# Side-chain choices in a minibinder for acireductone dioxygenase

Target, acireductone dioxygenase from Alcanivorax borkumensis: MHSELKVFSDQAPGRVEQHLTDKAAMARVLASAGIRYEQWQANQALSDDPQQDEVIQAYQADIDRLIADEGYQTVDVVSMVPDHPEKTAFRQKFLEEHRHSEDEVRFFVEGQGLFTLHINGKVYEVLCSKGDLISVPANTPHWFDMGPEPRFVAIRLFNNPDGWVANFTGSDIAQQFNRLA

Starting minibinder, 93 residues: GAAEERAADRLFLRVYGYLKRDRHREERREVRDRIAAVGDDEDAAVRIALDLFTEATRRVVGRDLTRSEERRFRRLLRKMLKNPNFFLFFPDQ

Folding the sequences together gives this model.
């Protein structure tokens, strides 16, 4: 399972300007755009389809550190499996460009997801995988693609409920960029 | 004021975290189904969700919501029920 970064001009969706698979290089490029991207240890044993309490218990030390260091108020777990009957409908909900008023940290402990961020005329397609922690900065237009056969477990941390409110830009720009296959 | 609203938001998140625990899975599923059953009636959906949060608040902090807390929760839930990032009623695995 791999992580990957592709960078585009928003005016040229077919022309990859940068294509990186080395996580340290990805982190440097993303940091220059104001995007937090880090590697955390996703090394705890989980059952095949873990429920929230199991995941939180397994990663409690990491969660406590993030809360203590950064002031997050709560945590939840988001997961998806490929046989979920509503997977296509949920995929569609995240595929349109939107923004939030607050940062949101997501730590992938299993699987993958494609975060695409639209910043200062550039589009950053960030394929996150197990061990990746990413934060979408406040007020950053973005979308998320879980893929046609989604399988992931992600821990989210946030500090107020307004950060959950998606403000859709009304743009169809996400249709011009890559989907997770 | 702003301090009051921040305190209500902290309470909201605490109640959300309580409701997300696995032991409340059946209660969440039941409320999800009741919300789905009212279709496009947003006011009815918000009332159902607010009743859940009101009862959960009593369990978490041992008291009723204040009027200002109730107004804030109602506004938040109206936004949250349409928001893909609000996973309280996301189908459980």

The site spans target strands carrying Asp76 and Arg156, a hydrophobic patch around Pro161 and Trp164, and an edge at Gln51–Asp53. The binder meets it mainly with helices 1 and 4 and the loop after each.

All structures and effects on binding here come from computation, not experiment. Each candidate is compared with its parent, the best design so far.

## 1. p.Asn83Gln

Binder loop residue Asn83 touches target Val165 and hydrogen-bonds to the Trp164 backbone. Where does glutamine leave binding?

Prediction: Level with the parent, which stays. Gln83 bonds to the target's Ala166 backbone instead, apparently an even trade.

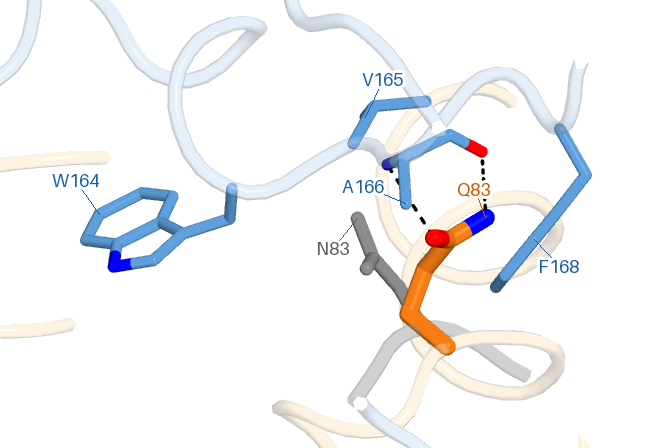
p.Asn83Gln, with the old side chain gray, the new orange, and target Trp164, Val165 and Ala166 blue. The close-ups each come from a single predicted structure, whose polar contacts are dashed; only those that persist from model to model count as bonds in the text.

## 2. p.Asp9Ser/p.Phe87Ile

Binder Asp9, in helix 1, touches target Pro161 near Asp162; loop residue Phe87 meets target Val78, Phe94 and Arg156. Does binding get better or worse?

Prediction: Better, most likely; both replacements carry forward. Ile87 exchanges target Phe94 for Asp76, while Ser9 keeps its contact without the negative charge. Reduced repulsion may help, but neither replacement is tested alone.

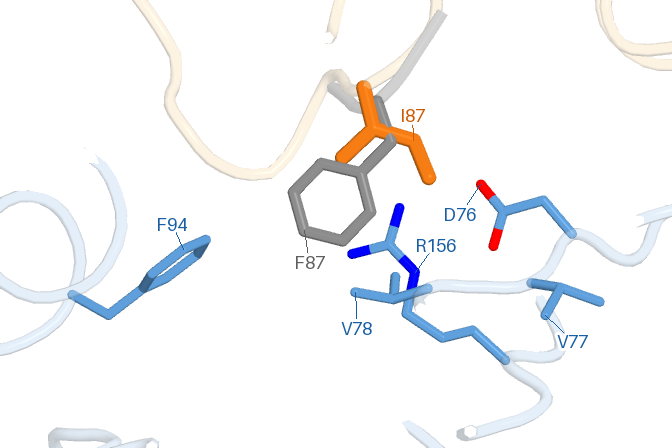
p.Phe87Ile with target Asp76, Val78, Phe94 and Arg156.

## 3. p.Asp22Asn/p.Asn85Phe

In the binder's loops, Asp22 hydrogen-bonds to the target backbone at Gln52 and Asp53, and Asn85 to target His100 and Arg156. Is this candidate an improvement or a regression?

Prediction: A large regression; the parent stays. The model cannot place the binder reliably, so contacts offer no explanation.

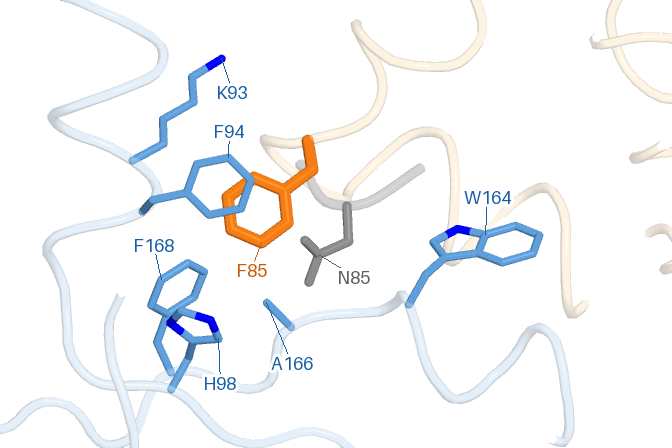
p.Asn85Phe near target Phe94, His98 and Trp164, with the old binder overlaid on the new pose.

## 4. p.Met80Leu

Binder Met80, in helix 4, lies against target Pro161, Trp164 and Val165. Where does the leucine candidate stand?

Prediction: Far ahead, becoming the parent. Leu80 keeps only target Trp164, and binder Leu13 gains target Asn159. A less flexible hydrophobic side chain may fit more readily, though the contacts hardly explain so large a gain.

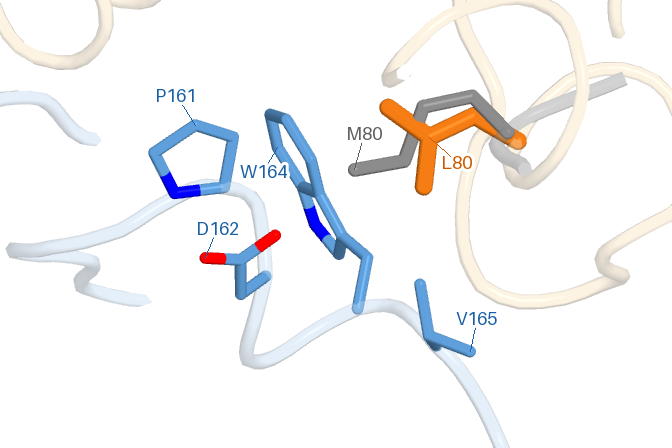
p.Met80Leu with target Pro161, Trp164 and Val165.

## 5. p.Asp22Tyr/p.Lys79Met

Binder Asp22 holds the target's Gln52–Asp53 backbone, while Lys79, in helix 4, touches target Val165. Does binding strengthen or weaken?

Prediction: Most likely it weakens greatly, and the parent stays. No dependable pose emerges, and the two effects cannot be separated.

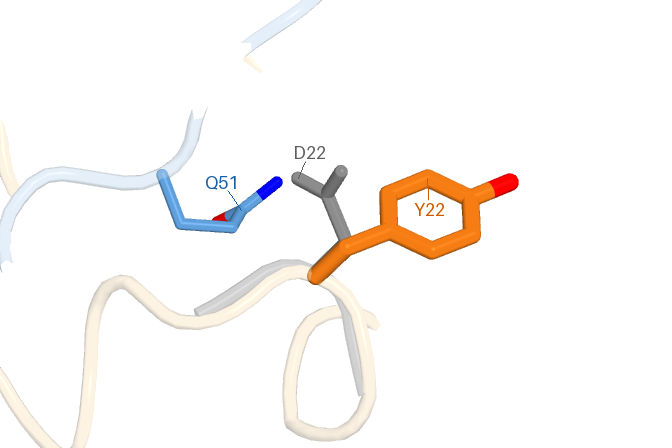
p.Asp22Tyr near target Gln51, with the old binder overlaid on the new pose.

## 6. p.Leu80Asp/p.Asn85Met

Binder Leu80 rests on target Trp164; binder Asn85 hydrogen-bonds to target His100, Arg156 and Trp164. Is replacing both a step forward or back?

Prediction: A long step back; neither is kept. Asp80 only grazes the target, and Met85 trades those bonds for contact with target Phe94. Lost hydrophobic packing and lost polar bonds could both contribute.

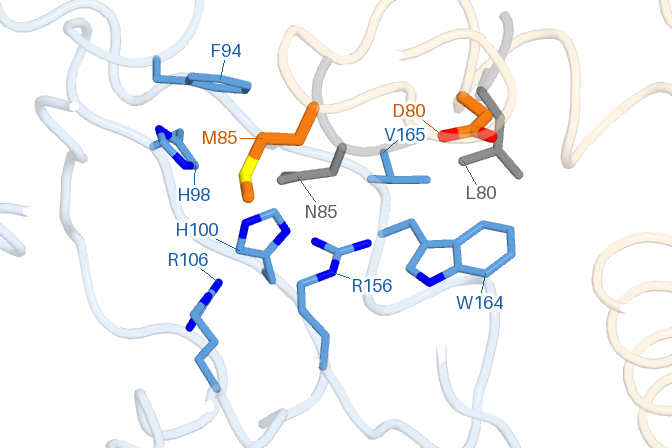
p.Leu80Asp/p.Asn85Met with target Phe94, His100, Arg156 and Trp164.

## 7. p.Gly17Ala/p.Pro91Tyr

Binder Gly17, in helix 1, scarcely reaches target Thr74; loop residue Pro91 touches target His84. How does this candidate compare?

Prediction: Level, so the parent stays. Ala17 remains marginal, while Tyr91 meets target Phe90 and bonds through its backbone to target His84. Both positions seem tolerant, unless their effects cancel.

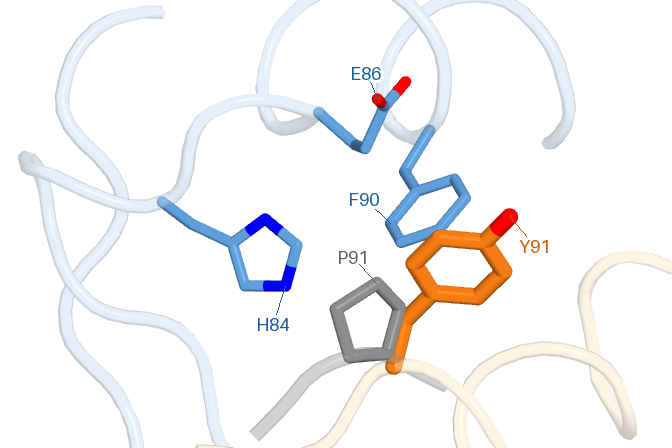
p.Pro91Tyr with target His84, Glu86 and Phe90.

## 8. p.Leu13Val/p.Lys79Arg

Binder Leu13, in helix 1, nestles among target Gln73, Thr74, Asn159–Pro161 and Trp164; binder Lys79 touches target Val165. Is binding better or worse?

Prediction: Probably worse; the parent stays. Arg79 forms a salt bridge with target Asp162, but Val13 loses target Asn159, Asn160 and Trp164. Valine may be too short, although its effect is not isolated.

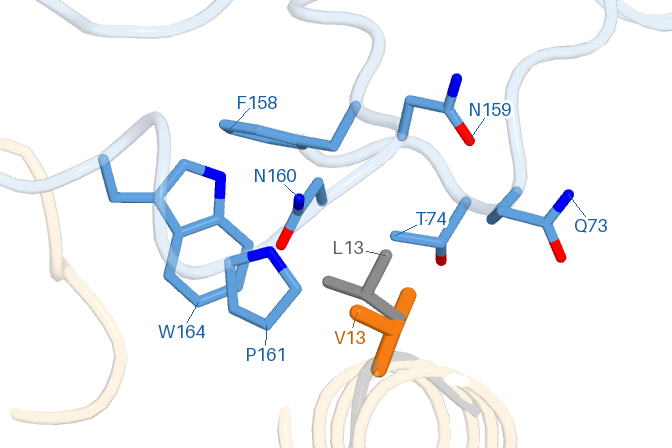
p.Leu13Val with target Gln73, Thr74, Pro161 and Trp164.

## 9. p.Ile87Tyr

In this parent, binder Ile87 lightly brushes target Asp76–Val78 and Arg156. Is tyrosine an improvement or a regression?

Prediction: A large regression, so isoleucine stays. Tyr87 hydrogen-bonds to target Glu86 and meets target Phe90 and Lys93, while binder Asn83 and Asn85 each lose a bond to target Trp164. The bulky ring may displace the loop.

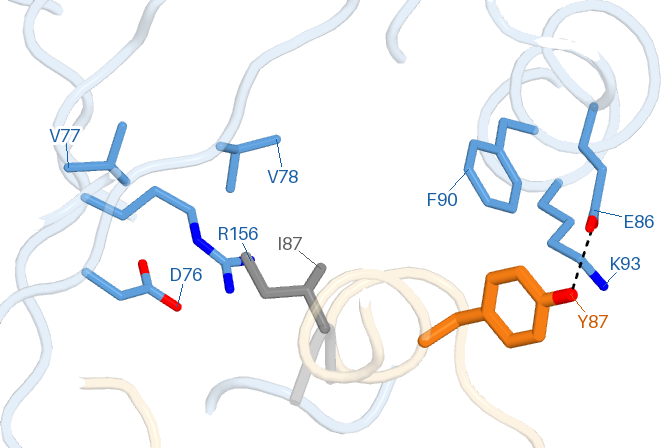
p.Ile87Tyr with target Val78, Glu86, Phe90 and Lys93.

## 10. p.Gly17Arg

Binder Gly17 has only glancing contact with target Thr74. Where does a long, charged replacement leave binding?

Prediction: Level with the parent, which stays. Arg17 reaches target Val75 as other contacts come and go, suggesting spare room here with little to gain.

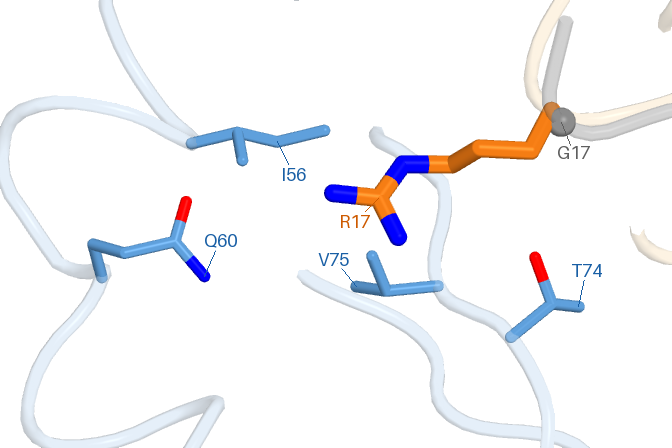
p.Gly17Arg with target Thr74 and Val75.

## 11. p.Phe12Met

Binder Phe12, in helix 1, lies against target Pro161 and Trp164. Does binding to the target get worse or better with methionine?

Prediction: Worse, most likely; phenylalanine stays. Met12 retains only target Pro161. A flat aromatic ring probably covers this patch better than a flexible chain.

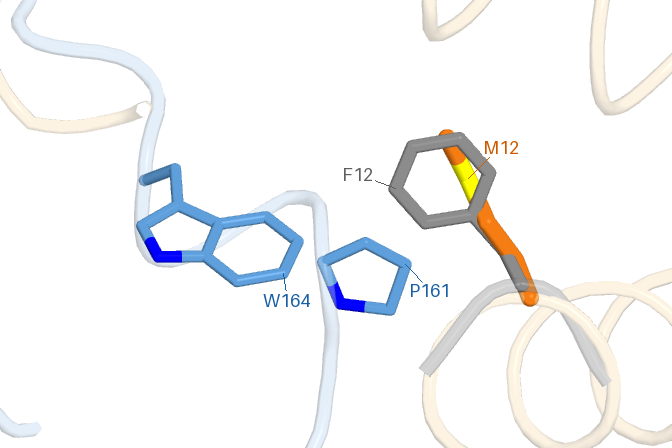
p.Phe12Met with target Pro161 and Trp164.

## 12. p.Asn85Phe

The side chain of binder Asn85 hydrogen-bonds to target His100 and the Trp164 backbone. Is phenylalanine alone a gain or a loss?

Prediction: A loss; the parent stays. Phe85 keeps its backbone bonds and contacts target Phe94, His98, His100, Trp164 and Ala166. The added packing apparently cannot repay the amide's hydrogen bonds.

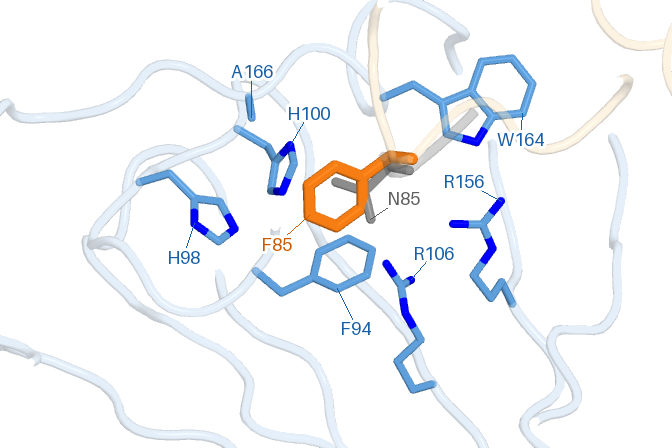
p.Asn85Phe with target Phe94, His98, His100 and Trp164.

## 13. p.Asn83Glu

Binder Asn83 still touches target Val165 and bonds to the Trp164 backbone. Where does the glutamate candidate stand?

Prediction: Ahead, becoming the parent. Glu83 bonds to the target's Ala166 backbone. Glutamine does likewise in an earlier parent without benefit, so charge may matter, but the contacts leave this unsettled.

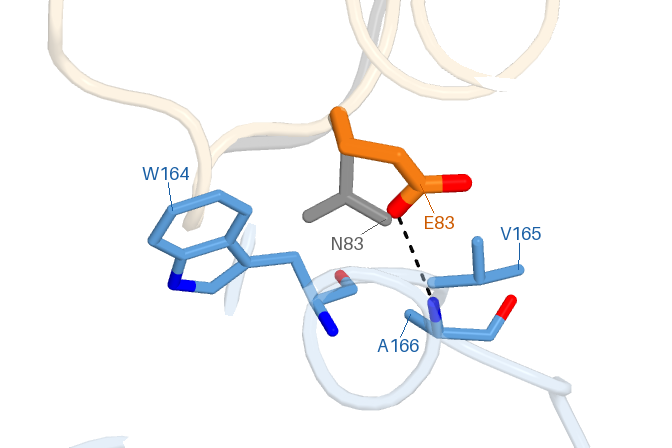
p.Asn83Glu with target Trp164, Val165 and Ala166.

## 14. p.Tyr16Asp

Binder Tyr16, in helix 1, hydrogen-bonds to target Asp76 and leans on target Trp164. Does aspartate help or hurt binding?

Prediction: It most likely hurts; tyrosine stays. Asp16 loses the bond and hardly reaches the tryptophan. It is probably too short, and its charge is a poor match for target Asp76.

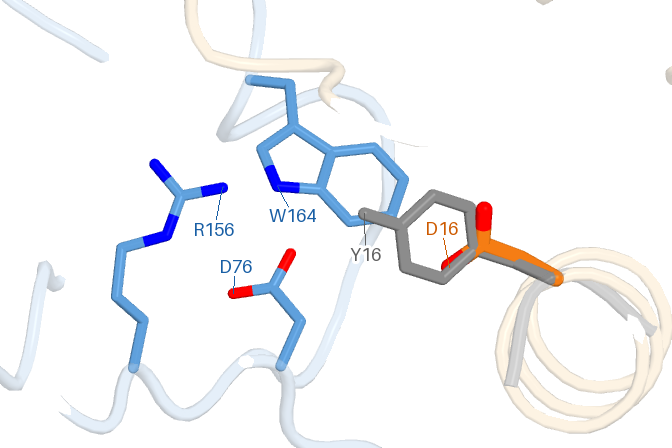
p.Tyr16Asp with target Asp76, Arg156 and Trp164.

## 15. p.Tyr16His/p.Asn85His

Binder Tyr16 spans target Asp76 and Trp164; binder Asn85 now hydrogen-bonds to target His100, Arg106 and Arg156. Are two histidines an improvement or a regression?

Prediction: A large regression; neither is kept. His16 loses target Asp76, and the His85 side chain bonds to target His98 instead of the former partners. Either disruption could be responsible.

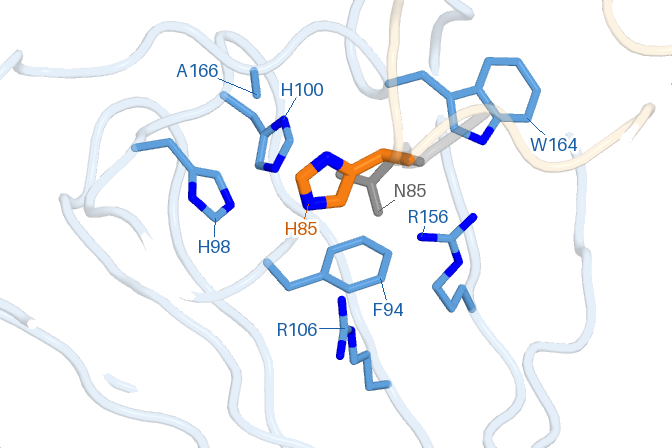
p.Asn85His with target His98, His100, Arg106 and Arg156.

## 16. p.Lys79Arg/p.Asn85Asp

Binder Lys79 now pairs with target Asp162, and binder Asn85 bonds to target His100, Arg106 and Arg156. How does this candidate compare?

Prediction: Far behind the parent, which stays. Arg79 preserves lysine's contacts. Asp85 forms a salt bridge with target Arg156 but loses the other two partners, making it the likelier, though unproven, cause.

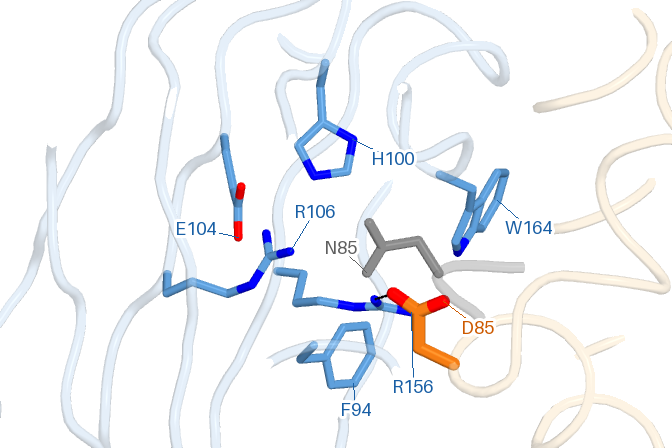
p.Asn85Asp with target His100, Arg106 and Arg156.

## 17. p.Asp22Ser

Binder Asp22 bonds to the target's Gln52–Asp53 backbone, close to the like charge of Asp53. Is binding better or worse with serine?

Prediction: Slightly worse, most likely; aspartate stays. Ser22 gains a hydrogen bond to target Gln51 but loses the one to Gln52, and binder Arg25 loses its bond to target Gln51. These losses may just outweigh the relief from repulsion.

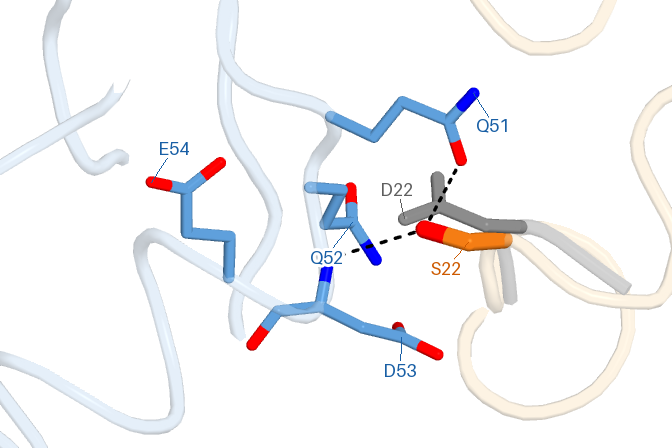
p.Asp22Ser with target Gln51, Gln52 and Asp53.

## What this target wants

The best design carries p.Asp9Ser/p.Met80Leu/p.Asn83Glu/p.Phe87Ile. Its interface is modelled confidently, and its predicted binding is far better than the start's.

Final sequence: GAAEERAASRLFLRVYGYLKRDRHREERREVRDRIAAVGDDEDAAVRIALDLFTEATRRVVGRDLTRSEERRFRRLLRKLLKEPNFILFFPDQ

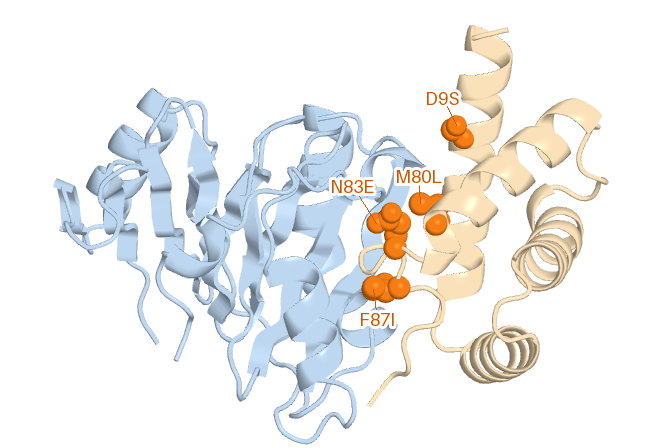
The final complex, with the target pale blue, the binder pale orange and side chains that differ from the start as orange spheres.

The predictions favor hydrophobic cover for target Pro161 and Trp164: on the binder, an aromatic ring at 12, leucine at 80 and probably leucine at 13. Binder Tyr16 adds both packing and a hydrogen bond to target Asp76.

In the binder's loops, they favor glutamate at 83, aspartate narrowly over serine at 22, and a small neutral amide at 85, facing target His100, Arg106 and Arg156. Every candidate replacing binder Asn85 falls behind, although only phenylalanine is tested alone. Binder Ser9 and Ile87 are favored as a pair, while positions 17 and 91 appear permissive.

The predictions argue against tyrosine at binder position 87, aspartate at 16 and probably at 80, and extra packing bought at the cost of established hydrogen bonds.